# Mutating a helical minibinder against an archaeal DUF1844 protein

A methionine sits in the middle of the site on this target, an archaeal DUF1844 domain-containing protein. Its flexible, hydrophobic side chain projects from a helix, flanked by small residues such as alanine, serine and glycine.

Target sequence: MFQDKETETFFTVVHMFQRSAMANLGLLEHPEGGLKFNFSEAKDIIDILRMLQNKTQGNLDASAEAMLKGVISELQMQFMQGPKRKKRMEEEEANMQNVRQTFENPRQAPVEDVSSEE

Starting binder, a 78-residue minibinder with three helices: MDKYLEQLFELEDLIIAKDYENAFKKAQEIIDDLKDEKKKALASDDGDKEAEEKMFQIRINNLELMKAAAEKEYKKQQ

That methionine is target M67, which the binder approaches with helices 1 and 3. All structures here are computer models, and every effect on binding is predicted from them rather than measured. Each variant is made from, and compared with, the best design so far, called the incumbent. Mutations are always in the binder, and target residues are labelled as such.

## E to K at position 73

This mutation is predicted to be tolerated, with no clear gain. E73 on helix 3 lies near the like-charged target D61 and hydrogen bonds to the backbone of target A62. Lysine forms a salt bridge with that aspartate, but the backbone bond disappears, as does the hydrogen bond from binder Y20 to target D61. The gain and losses may cancel, and the starting design remains the incumbent.

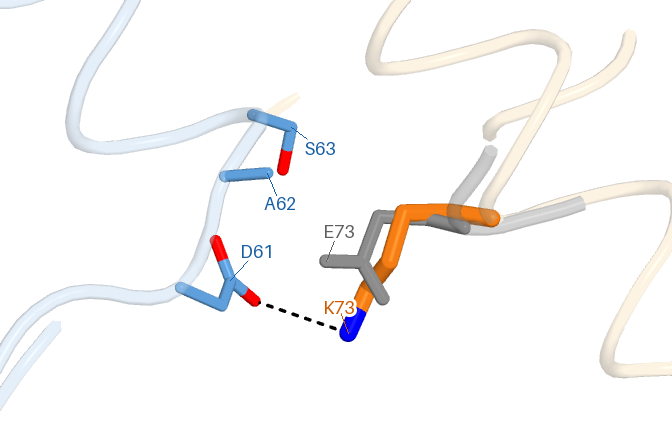
E to K at position 73 beside target D61, A62 and S63, with the old side chain gray, the new one orange and target residues blue. These views use one predicted model apiece and draw its polar contacts as dashes; the text goes by what most predictions agree on, which may be fewer bonds.

## E to I at position 12, M to K at position 55, N to D at position 62

The variant underperforms badly in silico and is dropped. In the incumbent, E12 hydrogen bonds to target H15, M55 rests against target M77, and N62 lies over target G70 while hydrogen bonding to target S73. The variant cannot be placed reliably on the target, so its contacts are unknown and no single mutation can be blamed.

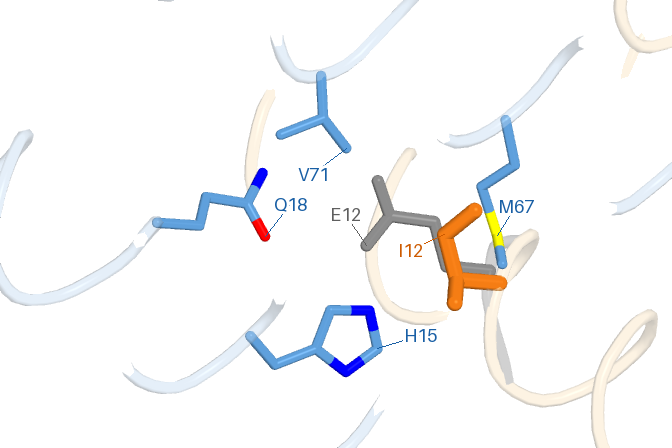
E to I at position 12, overlaid on the incumbent's pose near target H15, Q18, M67 and V71.

## Y to F at position 4, I to V at position 15, N to Q at position 62

Together these mutations are expected to hurt a great deal. F4 leans on target E74, which Y4 only grazes, and V15 keeps isoleucine's contacts with target S63 and M67. Q62 still touches target S73 but loses the hydrogen bond to it, along with the contact on target G70. The longer amide may fit poorly here, although this variant cannot separate the three effects.

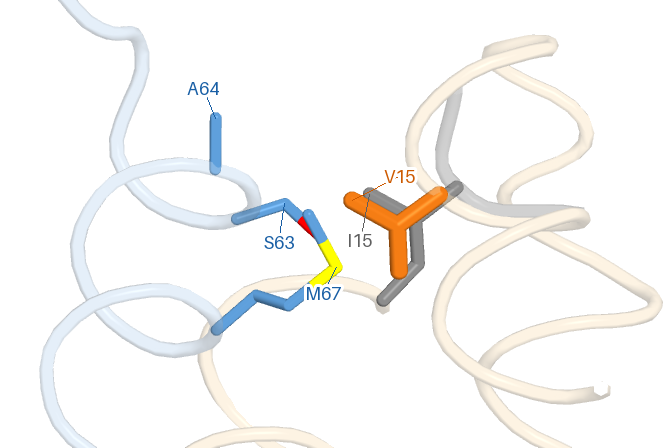
I to V at position 15, facing target S63, A64 and M67.

## N to T at position 62

On its own, this change is predicted to be severely damaging. T62 still covers target G70 but no longer hydrogen bonds to target S73. Binder Y20 also loses its bond to target D61, though that happens with K73 at no net cost. The likelier explanation is that asparagine has the reach and shape to lie across the glycine and bond to the serine, while the shorter, branched threonine does not.

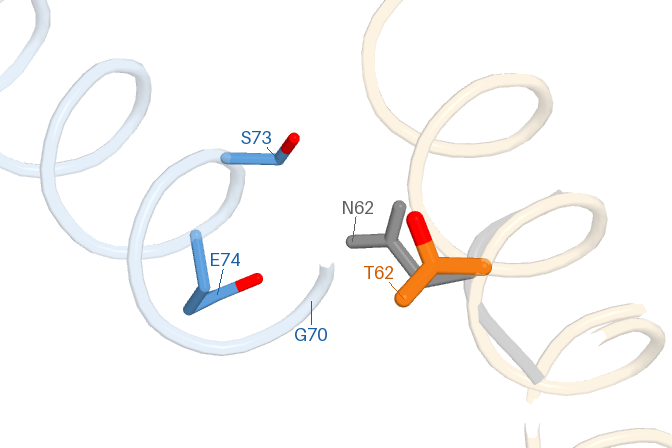
N to T at position 62, with target G70, S73 and E74.

## I to Q at position 15, D to Y at position 48, K to I at position 54

In silico, this combination underperforms by a wide margin. The incumbent's I15 touches target S63 and M67, its loop residue D48 forms a salt bridge with target K84, and K54 only brushes target M80. Tyrosine cannot supply that salt bridge, but the variant has no trustworthy modelled placement, so the cause stays open.

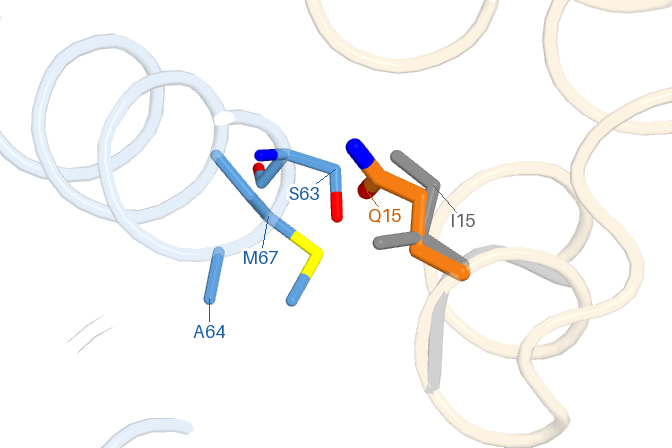
I to Q at position 15, superimposed on the incumbent's pose beside target S63, A64 and M67.

## E to R at position 12, K to E at position 54, L to E at position 65

This set is predicted to be advantageous, and all three mutations carry forward in the new incumbent. R12 gives up glutamate's hydrogen bond to target H15 and lies against target F11 and M67. E54 touches target M77 and hydrogen bonds to target Q81, whereas lysine hardly reaches the target. E65 turns a nonpolar contact with target K69 into a salt bridge.

Helix 1 contacts also rearrange: binder L11 picks up target M67, while binder I15 and I16 let go of it. Better polar pairing along helix 3 and arginine's long contact surface are both plausible contributors, but the credit belongs to the set.

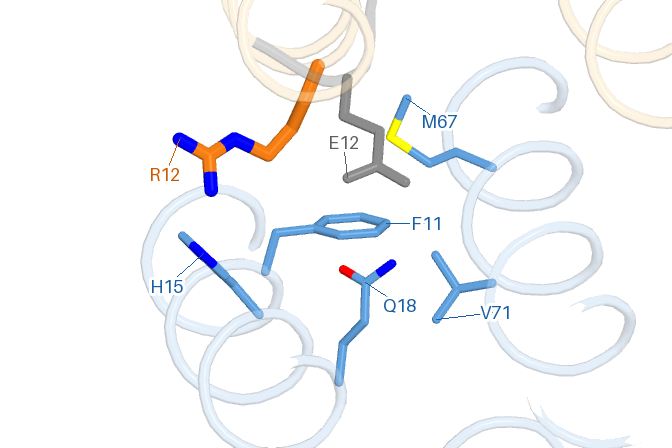
E to R at position 12 among target F11, H15, Q18, M67 and V71.

## K to G at position 18, A to E at position 69, A to E at position 70

These changes are expected to hurt severely. In the incumbent, K18 pairs with target D4, A69 nestles against target A62 and S63, and the backbone of A70 hydrogen bonds to target S63. No dependable pose emerges for the variant. Glutamates may crowd this close approach and repel target D61, while glycine removes the charge needed for the salt bridge.

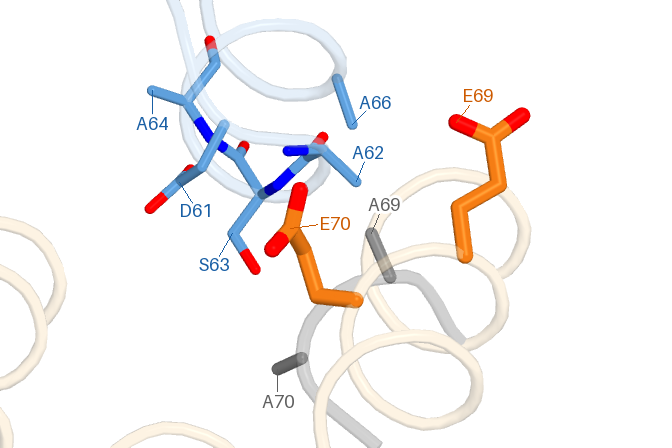
A to E at positions 69 and 70, overlaid on the incumbent's pose near target D61, A62, S63, A64 and A66.

## Y to R at position 4, F to E at position 9, E to R at position 73

The prediction is that this trio is strongly damaging. R4 makes no lasting target contact, but E9 adds a hydrogen bond to target H15 and a salt bridge to target R19, and R73 pairs with target D61. Elsewhere, binder I15, D48 and A51 lose their links to target A64, K84 and Q81, respectively. The contacts do not readily explain so large a drop, and new salt bridges are evidently no guarantee of improvement.

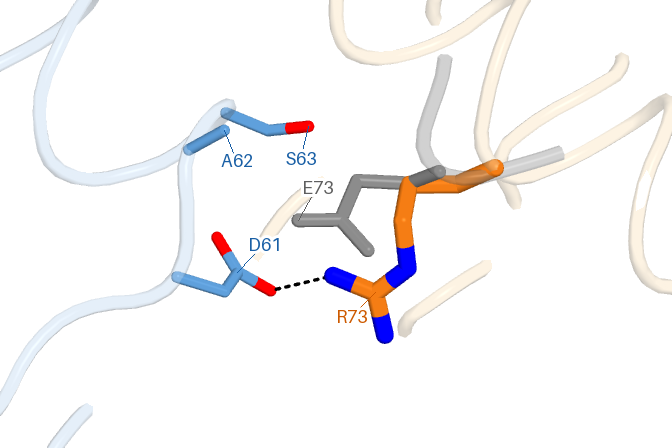
E to R at position 73, next to target D61, A62 and S63.

## I to Q at position 15

Alone, this mutation is predicted to be tolerated, and the incumbent stays. Isoleucine touches target S63 and A64, whereas glutamine hydrogen bonds to both the side chain and backbone of that serine. Polar bonding apparently substitutes for the lost packing. This hints that Q15 is not the sole problem in the earlier triple variant, although the background differs.

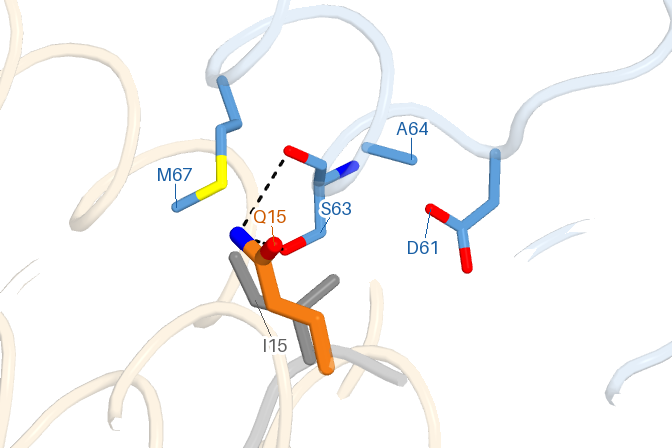
I to Q at position 15, with target D61, S63, A64 and M67.

## I to P at position 58, R to D at position 59, M to S at position 66

This variant underperforms drastically in silico. The incumbent's I58 contacts target E74 and M77, R59 forms a salt bridge with target E74, and M66 covers target A66 and M67. With no reliable pose for the variant, only general chemistry offers reasons: proline disrupts helices, aspartate would face another acid, and serine provides little hydrophobic surface.

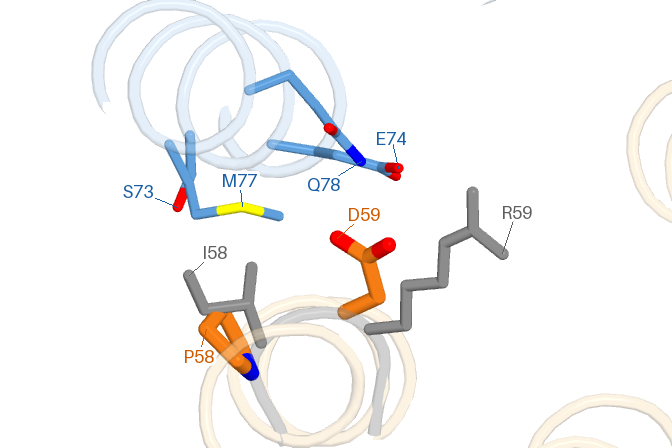
I to P at position 58 and R to D at position 59, laid over the incumbent's pose by target S73, E74, M77 and Q78.

## L to Y at position 5

Tyrosine here is expected to help, and this variant becomes the incumbent. Y5 keeps leucine's contact with target M22 and also reaches target E74, touching it and forming a hydrogen bond. Binder Y4, F9 and I15 gain contacts with target E74, Q18 and M67, respectively, while helix 3 gives up some of its own. The ring probably preserves hydrophobic packing while placing a hydroxyl within reach of the acid.

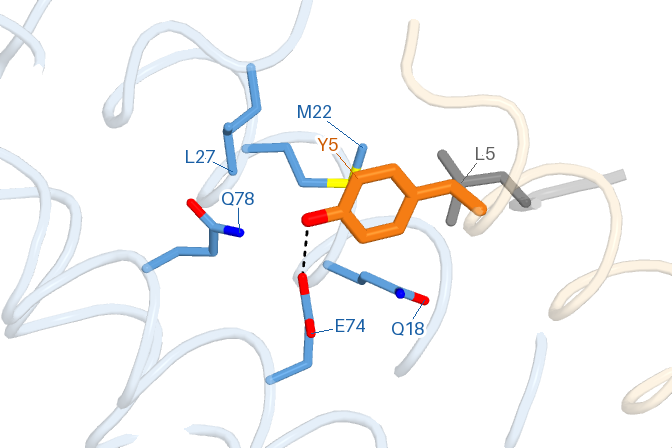
L to Y at position 5 amid target Q18, M22, L27, E74 and Q78.

## L to V at position 11, R to V at position 59, A to G at position 69

Shrinking these three side chains is predicted to be highly damaging. V11 no longer holds target M67, V59 touches target M77 instead of pairing with target E74, and G69 loses alanine's contacts with target A62 and S63. The binder shifts, and its M1 leaves target M22 and L28. Removing support at several points probably unseats it.

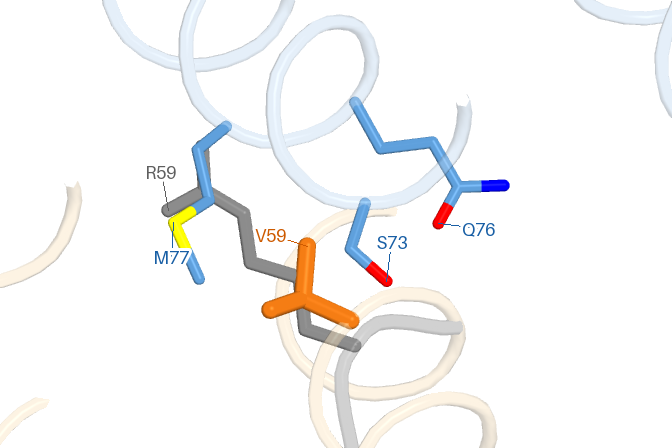
R to V at position 59 near target S73, Q76 and M77, with the incumbent superimposed on the new pose.

## Y to W at position 5

Tryptophan underperforms tyrosine in silico. W5 still touches target M22 and E74, but the hydrogen bond is gone, and neighboring binder residues M1, Y4 and F9 each lose contact surface. Gains elsewhere do not compensate. Since both leucine and tryptophan lack the bond and fare worse, the hydroxyl seems to matter more than bulk.

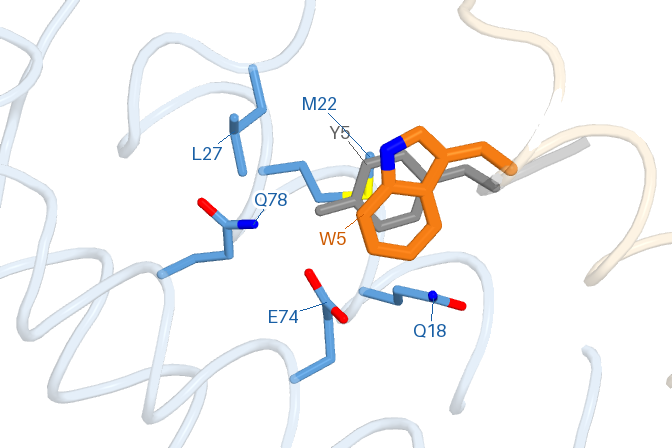
Y to W at position 5, with target Q18, M22, L27, E74 and Q78.

## R to L at position 12

This swap is expected to hurt. In the current incumbent, R12 lies along target F11, H15 and M67 and hydrogen bonds to the histidine. Leucine retains target F11 and M67 but loses the histidine, and binder M1 and Y4 lose their contacts too. The position appears to favor a long side chain with a polar tip.

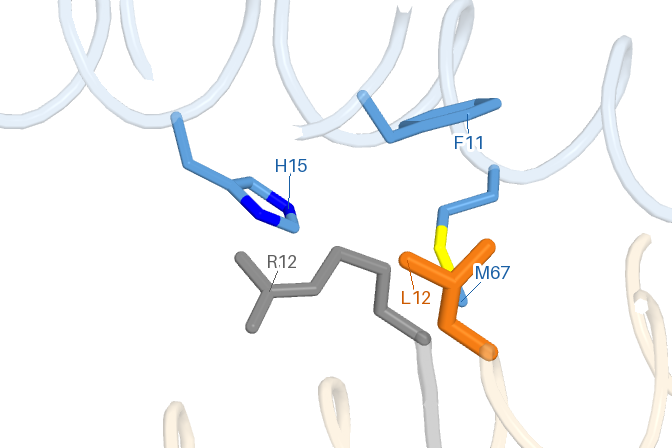
R to L at position 12, facing target F11, H15 and M67.

## A to Y at position 51

The larger residue is predicted to be tolerated, but it is not adopted. A51 hydrogen bonds to target Q81 through its backbone, whereas Y51 rests on that glutamine and bonds to target R85. There seems to be spare room here, with one interaction simply replacing another.

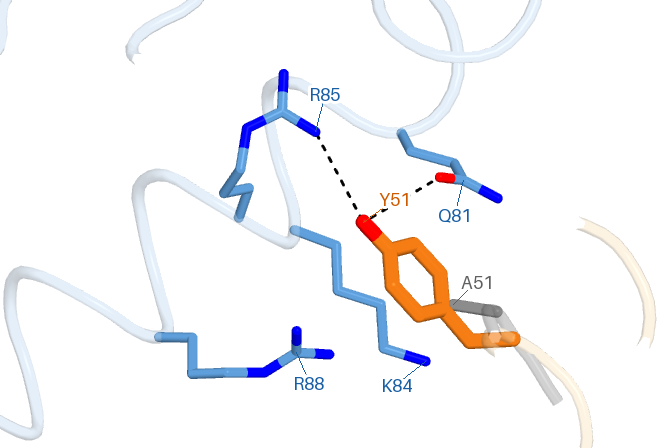
A to Y at position 51 beside target Q81, K84, R85 and R88.

## F to N at position 9, M to F at position 55, M to F at position 66

In silico, this variant runs about level with the incumbent, which stays. N9 only skims target H15, where phenylalanine contacts target H15 and Q18. F55 keeps the contact with target M77, and F66 holds target A66 and M67 while exchanging target G70 for S63. Aromatics seem able to stand in for these methionines, though gains could be masking losses.

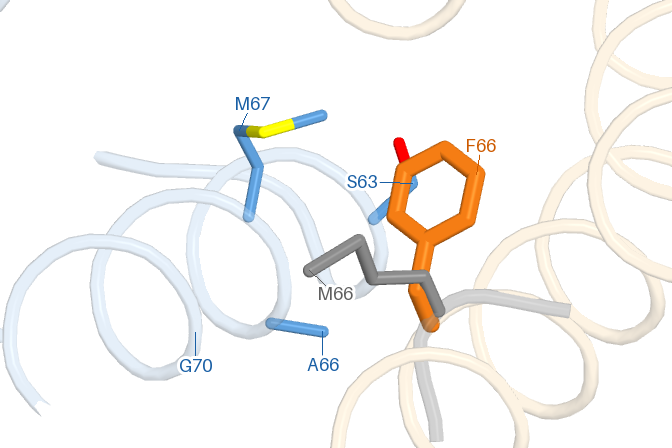
M to F at position 66 against target S63, A66, M67 and G70.

## A to D at position 51

Aspartate is expected neither to help nor to hurt, so alanine is retained. D51 keeps the backbone bond to target Q81 and adds a salt bridge to target K84, while binder Y4 slips off target E74. A peripheral charge pair may add little because water already solvates both partners well.

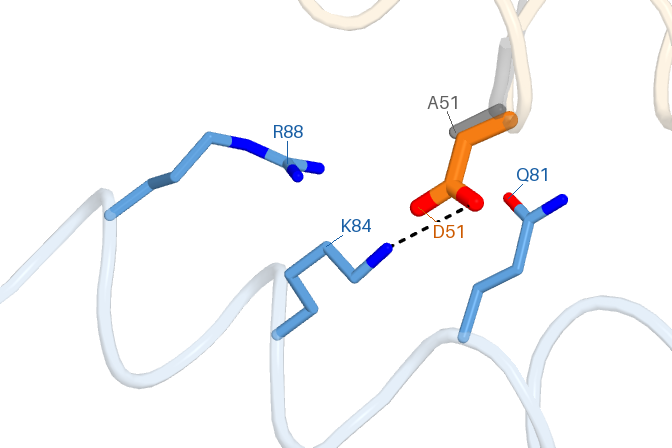
A to D at position 51, near target Q81, K84 and R88.

## F to M at position 9, E to V at position 54, M to R at position 55

These mutations are predicted to be tolerated, without displacing the incumbent. M9 keeps target H15 but not target Q18, V54 loses the hydrogen bond to target Q81, and R55 still lies against target M77, presumably through its aliphatic stem. Binder Y5 gains a bond to target Q78 as binder R12 loses target H15, so the effects may offset one another.

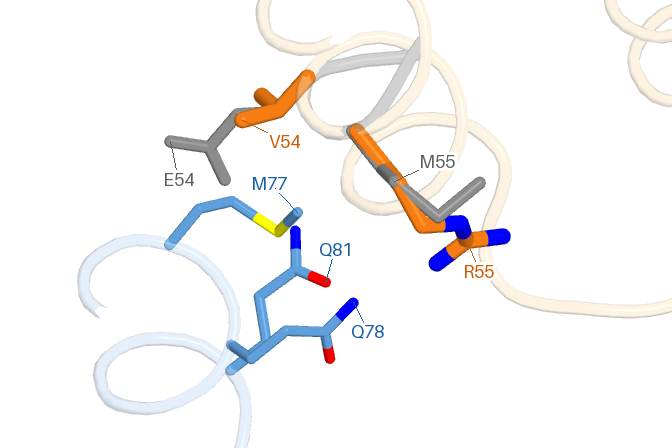
E to V at position 54 and M to R at position 55, with target M77, Q78 and Q81.

## The final design

The best design overall carries L to Y at position 5, E to R at position 12, K to E at position 54 and L to E at position 65. It far outperforms the starting binder in silico, and its interface is modelled with confidence.

Final sequence: MDKYYEQLFELRDLIIAKDYENAFKKAQEIIDDLKDEKKKALASDDGDKEAEEEMFQIRINNLEEMKAAAEKEYKKQQ

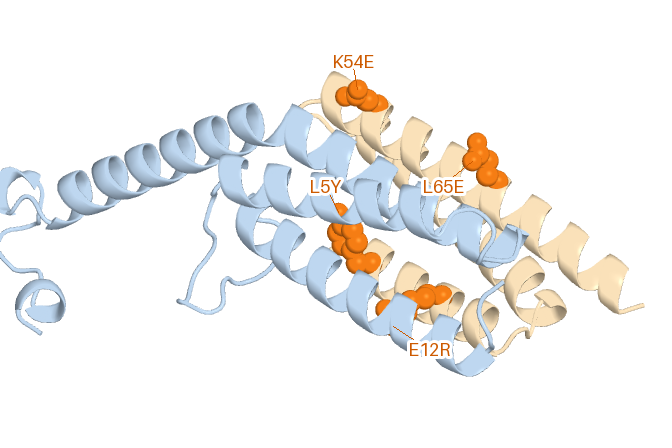
The final complex, with the target pale blue, the binder pale orange and side chains that differ from the start as orange spheres.

## What this target wants from a binder

The predictions favor a hydrophobic center with well-placed polar groups around it. Binder L8, L11, R12, I15 and M66 surround target M67, while binder M55 and I58 cover target M77.

Single mutations give the clearest preferences: tyrosine at position 5 to span target M22 and E74, arginine over leucine at position 12 beside target F11 and H15, and asparagine at position 62 to cross target G70 and bond to target S73. Evidence from combined mutations is less direct, but supports E54 near target Q81, R59 opposite target E74, E65 opposite target K69, and alanine at position 69. There is predicted latitude at positions 15 and 51, for lysine at position 73 and, in the combinations that hold level, at positions 9, 54, 55 and 66.

The predictions argue against replacing binder N62 or stripping the hydrogen-bonding tips from binder Y5 and R12. More tentatively, they disfavor proline in helix 3, new acids near target D61 or E74, and shrinking several interface residues at once. Extra salt bridges at the rim bring no clear predicted benefit on their own.